User: What surface does this minibinder cover on its target, a DUF2170 domain-containing protein from Gammaproteobacteria?

Target: MTPQEKLNQLAVGLNGATGFNGLVFSTELMPGDVDVLILTLGDREEFPIYITVDESQILCITHLWTETEVNPAKKMDLLDALLTLNIPIPLSSFSKIGQQYVIFGALSIHSSLDQVIEEVDTLSDNTLTAVEELSAYLLKK

Starting binder: GSTFPKDQEFDSEEELEAFLKELFPYIFGVFKGVGKRAEKIALYLFAILAAFYRHQYRLALAR

Predicted starting complex, target first:
């Protein structure tokens, strides 16, 4: 099974599925040089999950903040908190892509649909917790 | 700074695509020379960022 075939299977299997929290998933495939699957959970549409598949892994990524949203006086404390939280937060980790802070999970390409559902449900719950608990490190809106 | 965070909405699809064209070498440059696996992953990470910005642009049009 190729990475592209796996991504297409996920797009079909996830769309209209109900997660373990009772939220209904919606998917859209965004084609490009690398295809990206956009997954939204009902009632949580402001935190879509972006999914790619390569030869090694399934990546599930949610965007948190840009550097411009972070209080520069607290940035080093935020980075330390993110690194510290990467162990106790289940199935998700914090990182950056350029200037974009993200929370993500990675699965084997051999993962079942149910394992991907568990990953994205957990990622969505962790995203909400992170946005609330880490808000003190951001510039006020 | 010389960063590429975009914190304002795009006025057109042309502006969005011009921004993404400039974003690619910035993202790839972070991983350039780190190793073959890292450079390959950079293409996927750029694709995720591009999908994010395109999705945000479409949401802004629907408002």
């Amino acid at each position: 099974m190729t990475p592209q075939e796996k991504l297409n299977q996920l797009a079909v299997g996830l769309n209209g599925a109900t997660g373990f929290n009772g939220l209904v998933f919606s998917t859209e495939l965004m084609p490009g040089d690398v295809d990206v699957l956009i997954l939204t959970l009902g009632d949580r549409e402001e935190f879509p999950i972006y999914i790619t598949v390569d030869e090694s892994q399934i990546l599930c990524i949610t965007h948190l903040w840009t550097e411009t949203e972070v209080n520069p006086a607290k940035k080093m404390d935020l980075l330390d908190a993110l690194l510290t939280l990467n162990i106790p937060i289940p199935l998700s980790s914090f990182s950056k892509i350029g200037q974009q802070y993200v929370i993500f999970g990675a699965l084997s390409i051999h993962s079942s649909l149910d394992q991907v559902i568990e990953e994205v449900d957990t990622l969505s719950d962790n995203t909400l917790t992170a946005v609330e608990e880490l808000s003190a490190y951001l510039l006020k809106k | 700074g010389s960063t590429f965070p975009k914190d304002q909405e795009f006025d057109s699809e042309e502006e969005l695509e011009a921004f993404l064209k400039e974003l690619f070498p910035y993202i790839f440059g972070v991983f350039k020379g780190v190793g073959k696996r890292a450079e390959k992953i950079a293409l996927y990470l750029f694709a995720i960022l591009a999908a994010f910005y395109r999705h945000q642009y479409r949401l802004a049009l629907a408002r």

Expert: It covers a largely hydrophobic face built mostly from strands. The binder's second helix lies across target V34, Y50, I61 and I97, while its first helix and N-terminal loop reach target Q99. All structures and outcomes here are model predictions, not experimental results.

User: What happens with L43P and I48V in the second helix?

Expert: L43 grazes target V34, and I48 rests against target Y50, T52 and I61. The pair is predicted to improve binding, so this variant becomes the parent sequence, the base for further changes. P43 still grazes target V34, V48 keeps target Y50 and I61, and binder I41 gains target L59. Valine may fit better, or proline may adjust the helix; their effects are not separated.

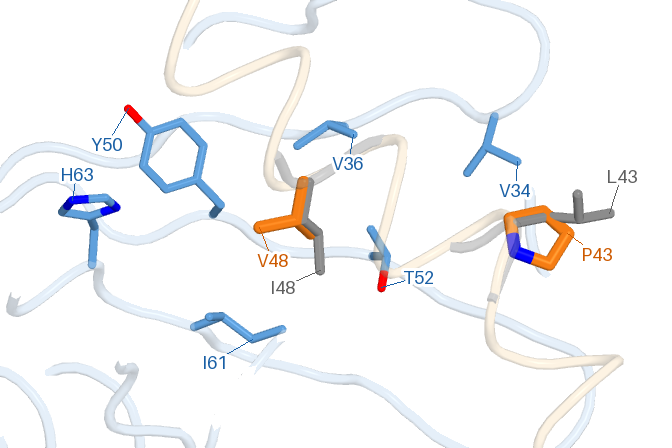
I48V and L43P are shown with old side chains in gray, new ones in orange, and target residues including V34, Y50 and I61 in blue. Dashes in these pictures mark polar contacts in a single prediction; the description keeps to bonds found in a majority of the models.

User: What about Y44I, in the same helix?

Expert: Y44 lies against target V34 and D54. The change is predicted to be harmless, and the parent sequence stays. Isoleucine trades target V34 for T52, perhaps an even exchange.

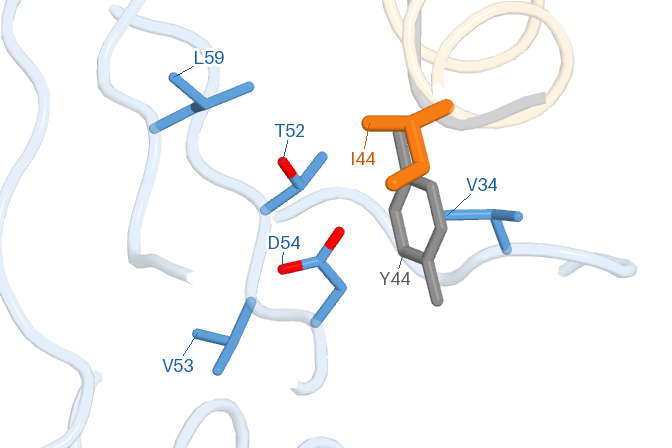
Y44I is shown with target V34, T52 and D54.

User: And P5S with F52Y?

Expert: Loop residue P5 touches target T66 and Q99, while F52, in the second helix, meets target Y50 and H63. Predicted binding is about the same, so neither is kept. Serine only brushes target T68, but tyrosine preserves both ring contacts, which probably matter more.

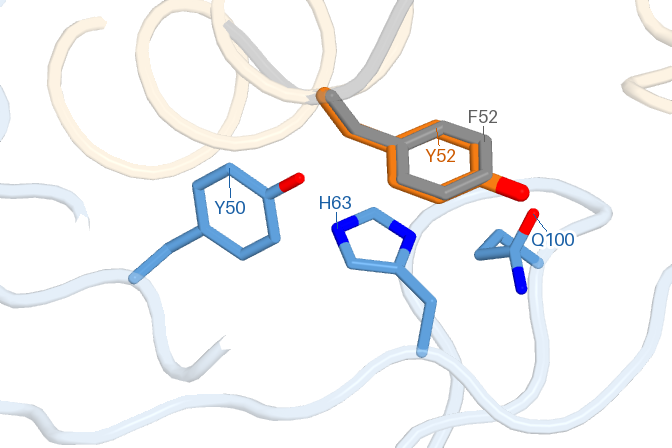
F52Y is shown with target Y50, H63 and Q100.

User: How do Y44R and V48W fare?

Expert: Y44 contacts target V34 and D54, and V48 sits on target Y50 and I61. This variant is expected to reduce affinity sharply. Arginine forms a salt bridge with target D54, tryptophan reaches as far as target H63 and V102, and the binder shifts. The bulky ring may displace the helix, though either change could be responsible.

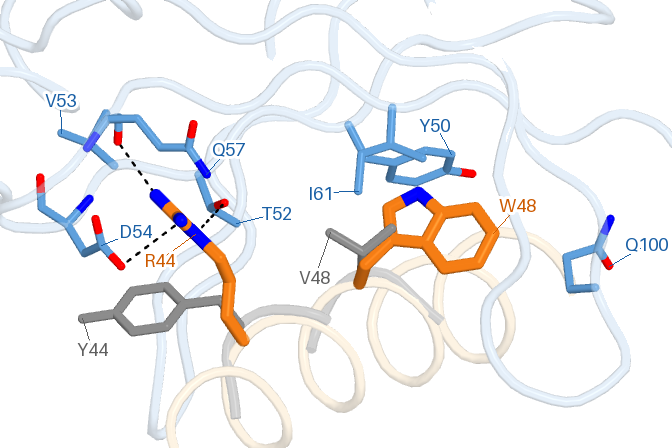
Y44R and V48W are shown with target Y50, D54 and I61.

User: What does Y44H do?

Expert: It replaces the tyrosine on target V34 and D54, and is predicted to leave binding essentially unchanged. Histidine keeps both partners, adds target T52 and hydrogen-bonds to the backbone of target V53. The extra contacts bring no evident advantage, and Y44 stays.

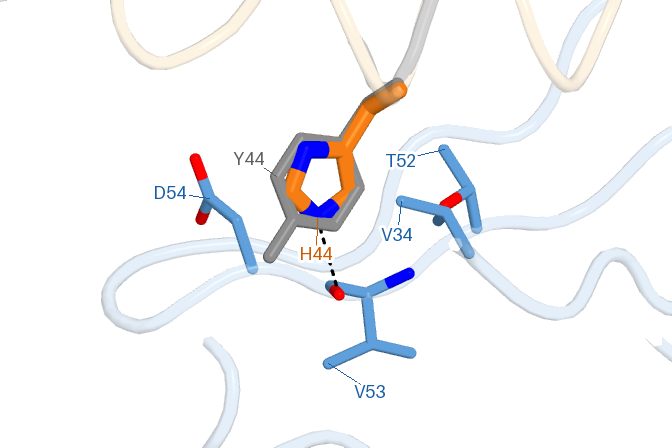
Y44H is shown with target V34, V53 and D54.

User: What about L45Y with L49F?

Expert: Both second-helix leucines touch target I97, and L49 also meets target Q100. Together the changes are predicted to impair binding. Y45 adds target L59 and I61, and F49 adds target H63, but binder I27 and I41 lose their packing. The larger rings may crowd out their neighbors.

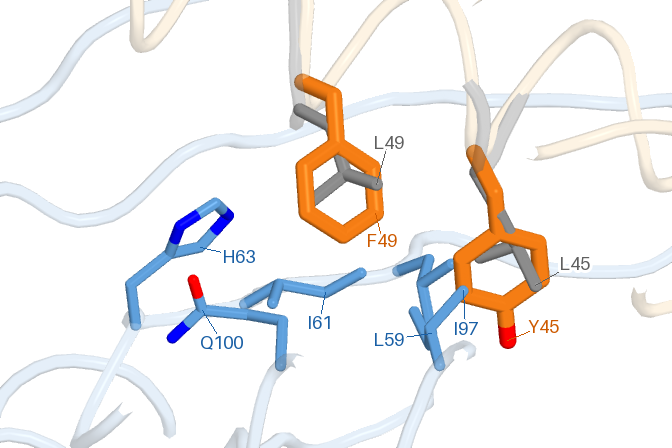
L49F and L45Y are shown with target L59, H63 and I97.

User: And A47I with V48M?

Expert: A47, in the second helix, faces target V34, while V48 covers target Y50 and I61. The pair is predicted to diminish binding greatly. I47 still meets target V34 and methionine spreads to target I51, T52 and L59, but binder A51 loses target Y50. Added bulk may keep the helix from seating closely.

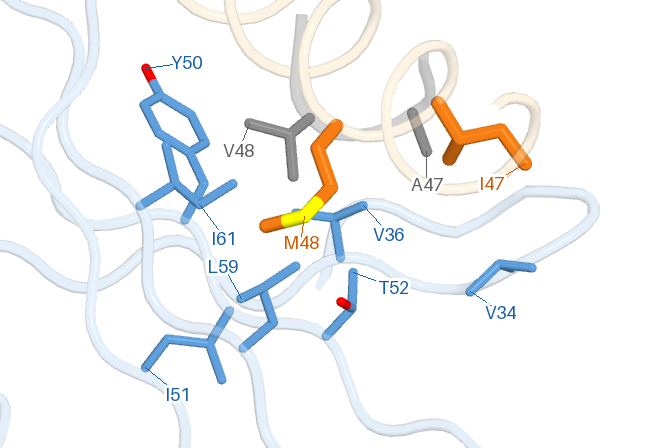
V48M and A47I are shown with target V34, Y50 and I61.

User: What follows from F4V and R58I?

Expert: Loop residue F4 skims target Q99, and R58, late in the second helix, forms a salt bridge with target E28. The variant is predicted to be harmful. Valine settles against target T66 and Q99, while isoleucine only grazes target M30. Losing the charge pair is a plausible cause, though it is not isolated.

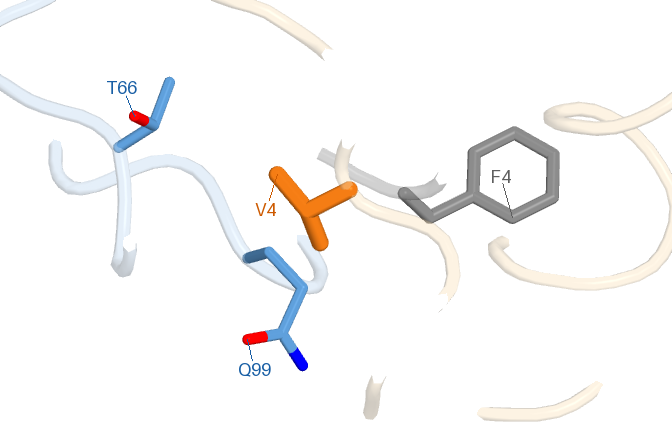
F4V is shown with target T66 and Q99.

User: What about A47L alone?

Expert: The alanine's methyl group rests on target V34. This change is expected to reduce affinity severely. Leucine touches the same residue, so the contacts explain little, but there is probably room for only a small side chain.

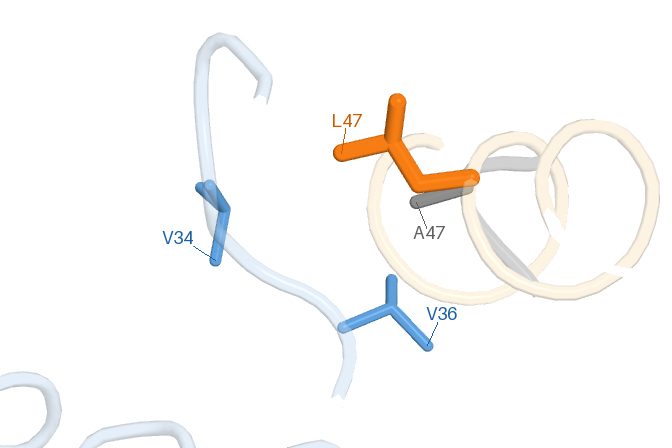
A47L is shown with target V34 and V36.

User: How about P5S with Y44D?

Expert: P5 meets target T66 and Q99, and Y44 meets target V34 and D54. These changes are predicted to impair binding. Serine makes no lasting contact, and aspartate puts a negative charge beside target D54. Repulsion is the likelier cause, since P5S is tolerated alongside F52Y.

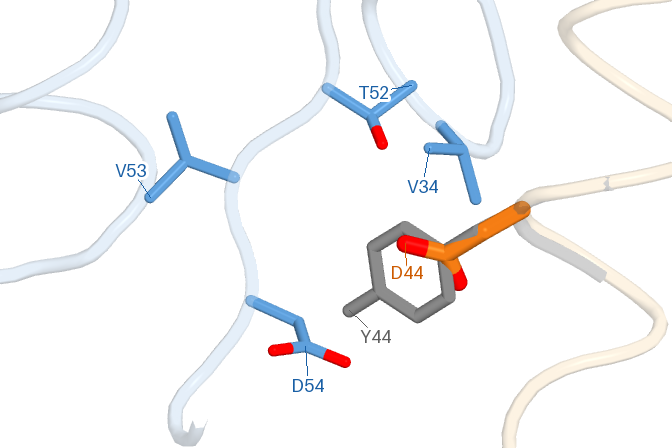
Y44D is shown with target V34, T52 and D54.

User: And F4L with A51T?

Expert: F4 brushes target Q99, while A51, in the second helix, touches target V36 and Y50. The combination is predicted to be harmless, and is not carried forward. Leucine has no stable partner, and threonine adds target M30 and I38. Binder R54 loses target M30, possibly offsetting that gain.

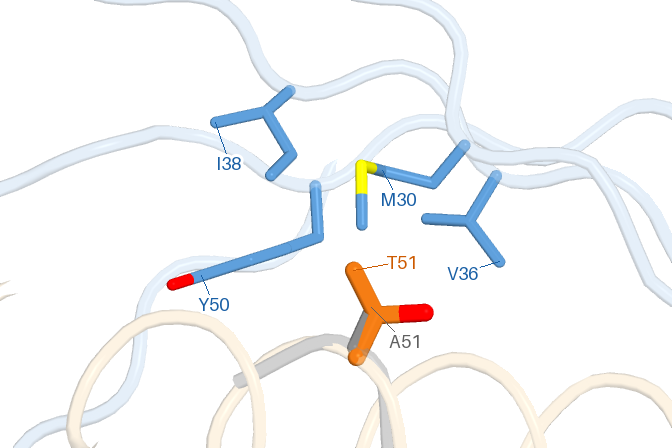
A51T is shown with target M30, V36, I38 and Y50.

User: What does S2F do in the N-terminal loop?

Expert: S2 has no consistent contact with the target. The change is predicted to boost binding and joins the parent sequence. The F2 backbone hydrogen-bonds to target Q99, and binder F4 now nestles against target G98, Q99 and Q100. The new ring may act indirectly, by repositioning the loop.

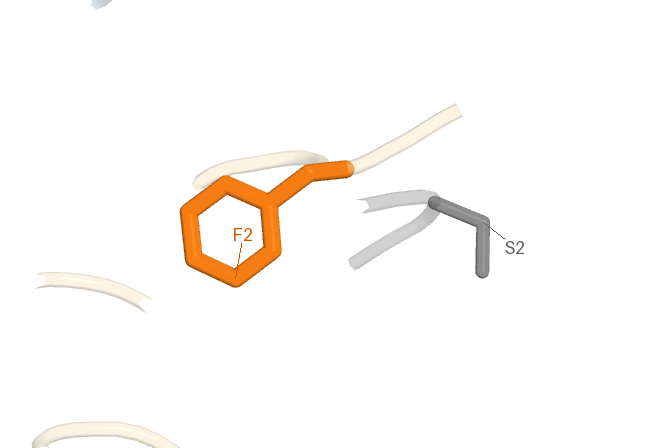
S2F is shown with no target residue near enough to draw.

User: What about L45S with A47E?

Expert: L45 leans on target I97, and A47 on target V34. This variant is predicted to be very harmful. Serine retains its partner, while glutamate hydrogen-bonds to the backbone of target D33 but approaches its negative charge. Binder V48 also loses target Y50. Crowding at binder position 47 would fit all three replacements there; repulsion and serine's smaller surface may contribute.

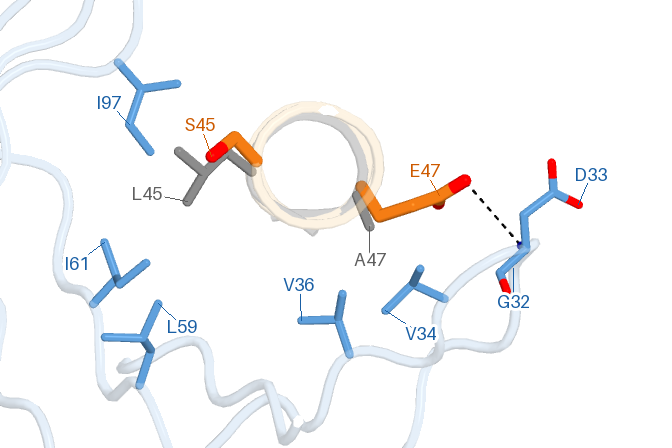
A47E and L45S are shown with target D33, V34 and I97.

User: And F31Y with I41M?

Expert: F31, in the first helix, has no steady target partner, and I41, in the second, touches target L59. The pair is expected to enhance affinity, and both enter the parent sequence. Tyrosine lightly contacts target K96, I97 and G98, while methionine lies against target D54. Either may improve the fit at the rim, but the contacts give no clear reason.

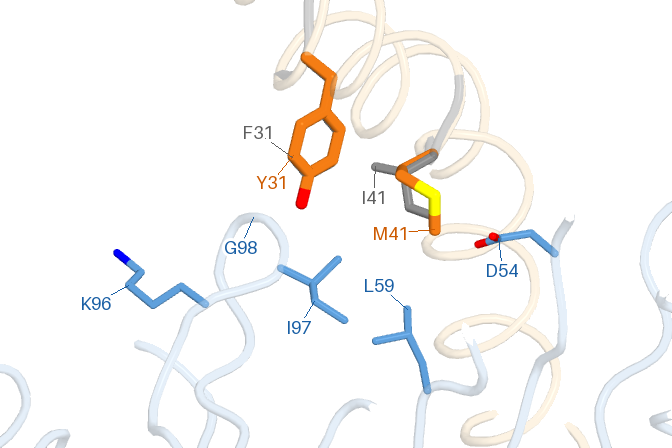
I41M and F31Y are shown with target D54, L59, K96 and I97.

User: How do L49F and F52D fare?

Expert: L49 contacts target I97 and Q100, and F52 contacts target Y50 and H63. The changes are predicted to diminish binding. F49 adds target H63, and aspartate hydrogen-bonds to target Y50, but binder F4 loses some contacts. Partly burying a charge may be costly, although L49F, shared with another impaired variant, is also suspect.

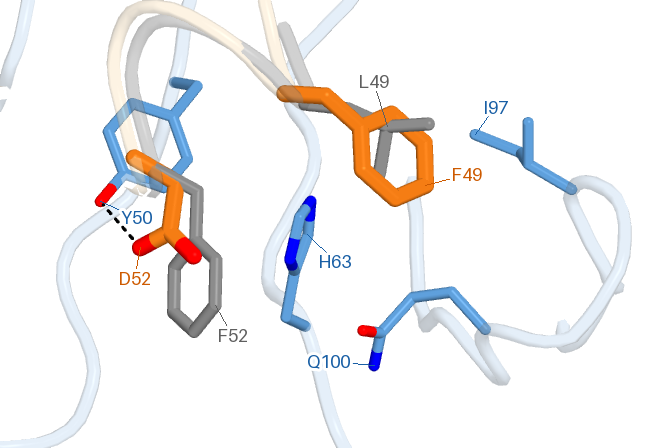
L49F and F52D are shown with target Y50, H63 and I97.

User: What about T3S and K6Q in the loop?

Expert: T3 skims target T68 and Q99, while K6 touches target E69 near the like-charged target K141. Expected affinity hardly moves, so the parent sequence stands. Serine still brushes target Q99, and glutamine keeps target E69 without the repulsion, suggesting that this charge matters little.

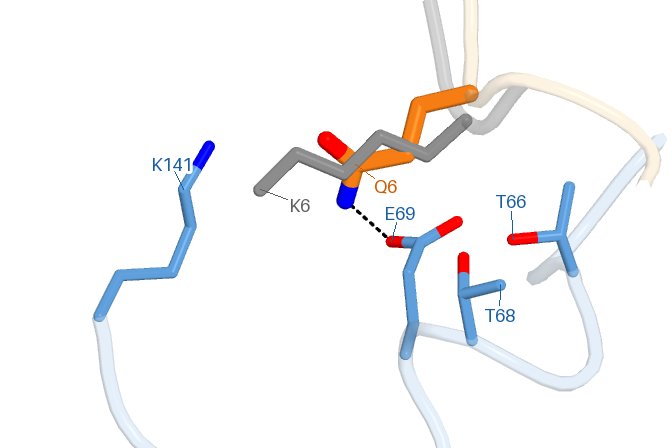
K6Q is shown with target E69 and K141.

User: And F4Q with Y26S?

Expert: F4 lies along target G98, Q99 and Q100, and both its backbone and first-helix Y26 hydrogen-bond to target Q99. The variant is predicted to impair binding. Neither new residue holds a contact, and binder F2 loses its hydrogen bond. One or both rings probably secure the binder around this target loop.

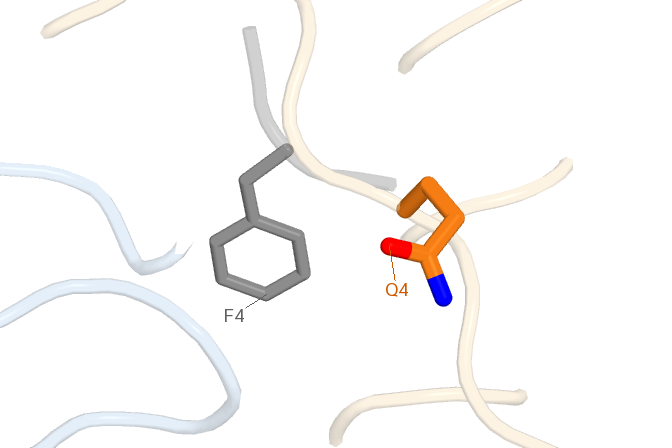
F4Q is shown with the old binder laid onto the new pose and no target residue near enough to draw.

User: Which design comes out best overall?

Expert: The one carrying S2F, F31Y, I41M, L43P and I48V. Together they are predicted to improve binding greatly over the start, with a confidently modelled interface.

Final binder: GFTFPKDQEFDSEEELEAFLKELFPYIFGVYKGVGKRAEKMAPYLFAVLAAFYRHQYRLALAR

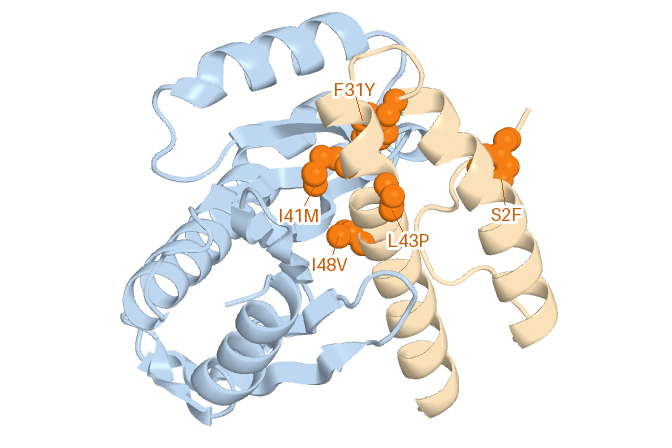
The final complex is shown with the target pale blue, the binder pale orange and side chains that differ from the start as orange spheres.

User: What does this target want from a binder?

Expert: The predictions favor a closely seated helix with compact hydrophobic side chains: A47 against target V34, V48 against target Y50 and I61, and L45 and L49 against target I97. Further along, they favor an aromatic ring at binder position 52 and probably R58 opposite target E28. Around target Q99, they favor F2 together with the rings of F4 and Y26.

Binder position 44 accepts tyrosine, histidine or isoleucine, and 51 appears to accept threonine. The clearest thing to avoid is a larger residue at binder position 47. Paired changes also argue, less firmly, against bulk at 45, 48 and 49 and negative charge at 44 or 52. On this surface, extra contacts alone do not mean better predicted binding.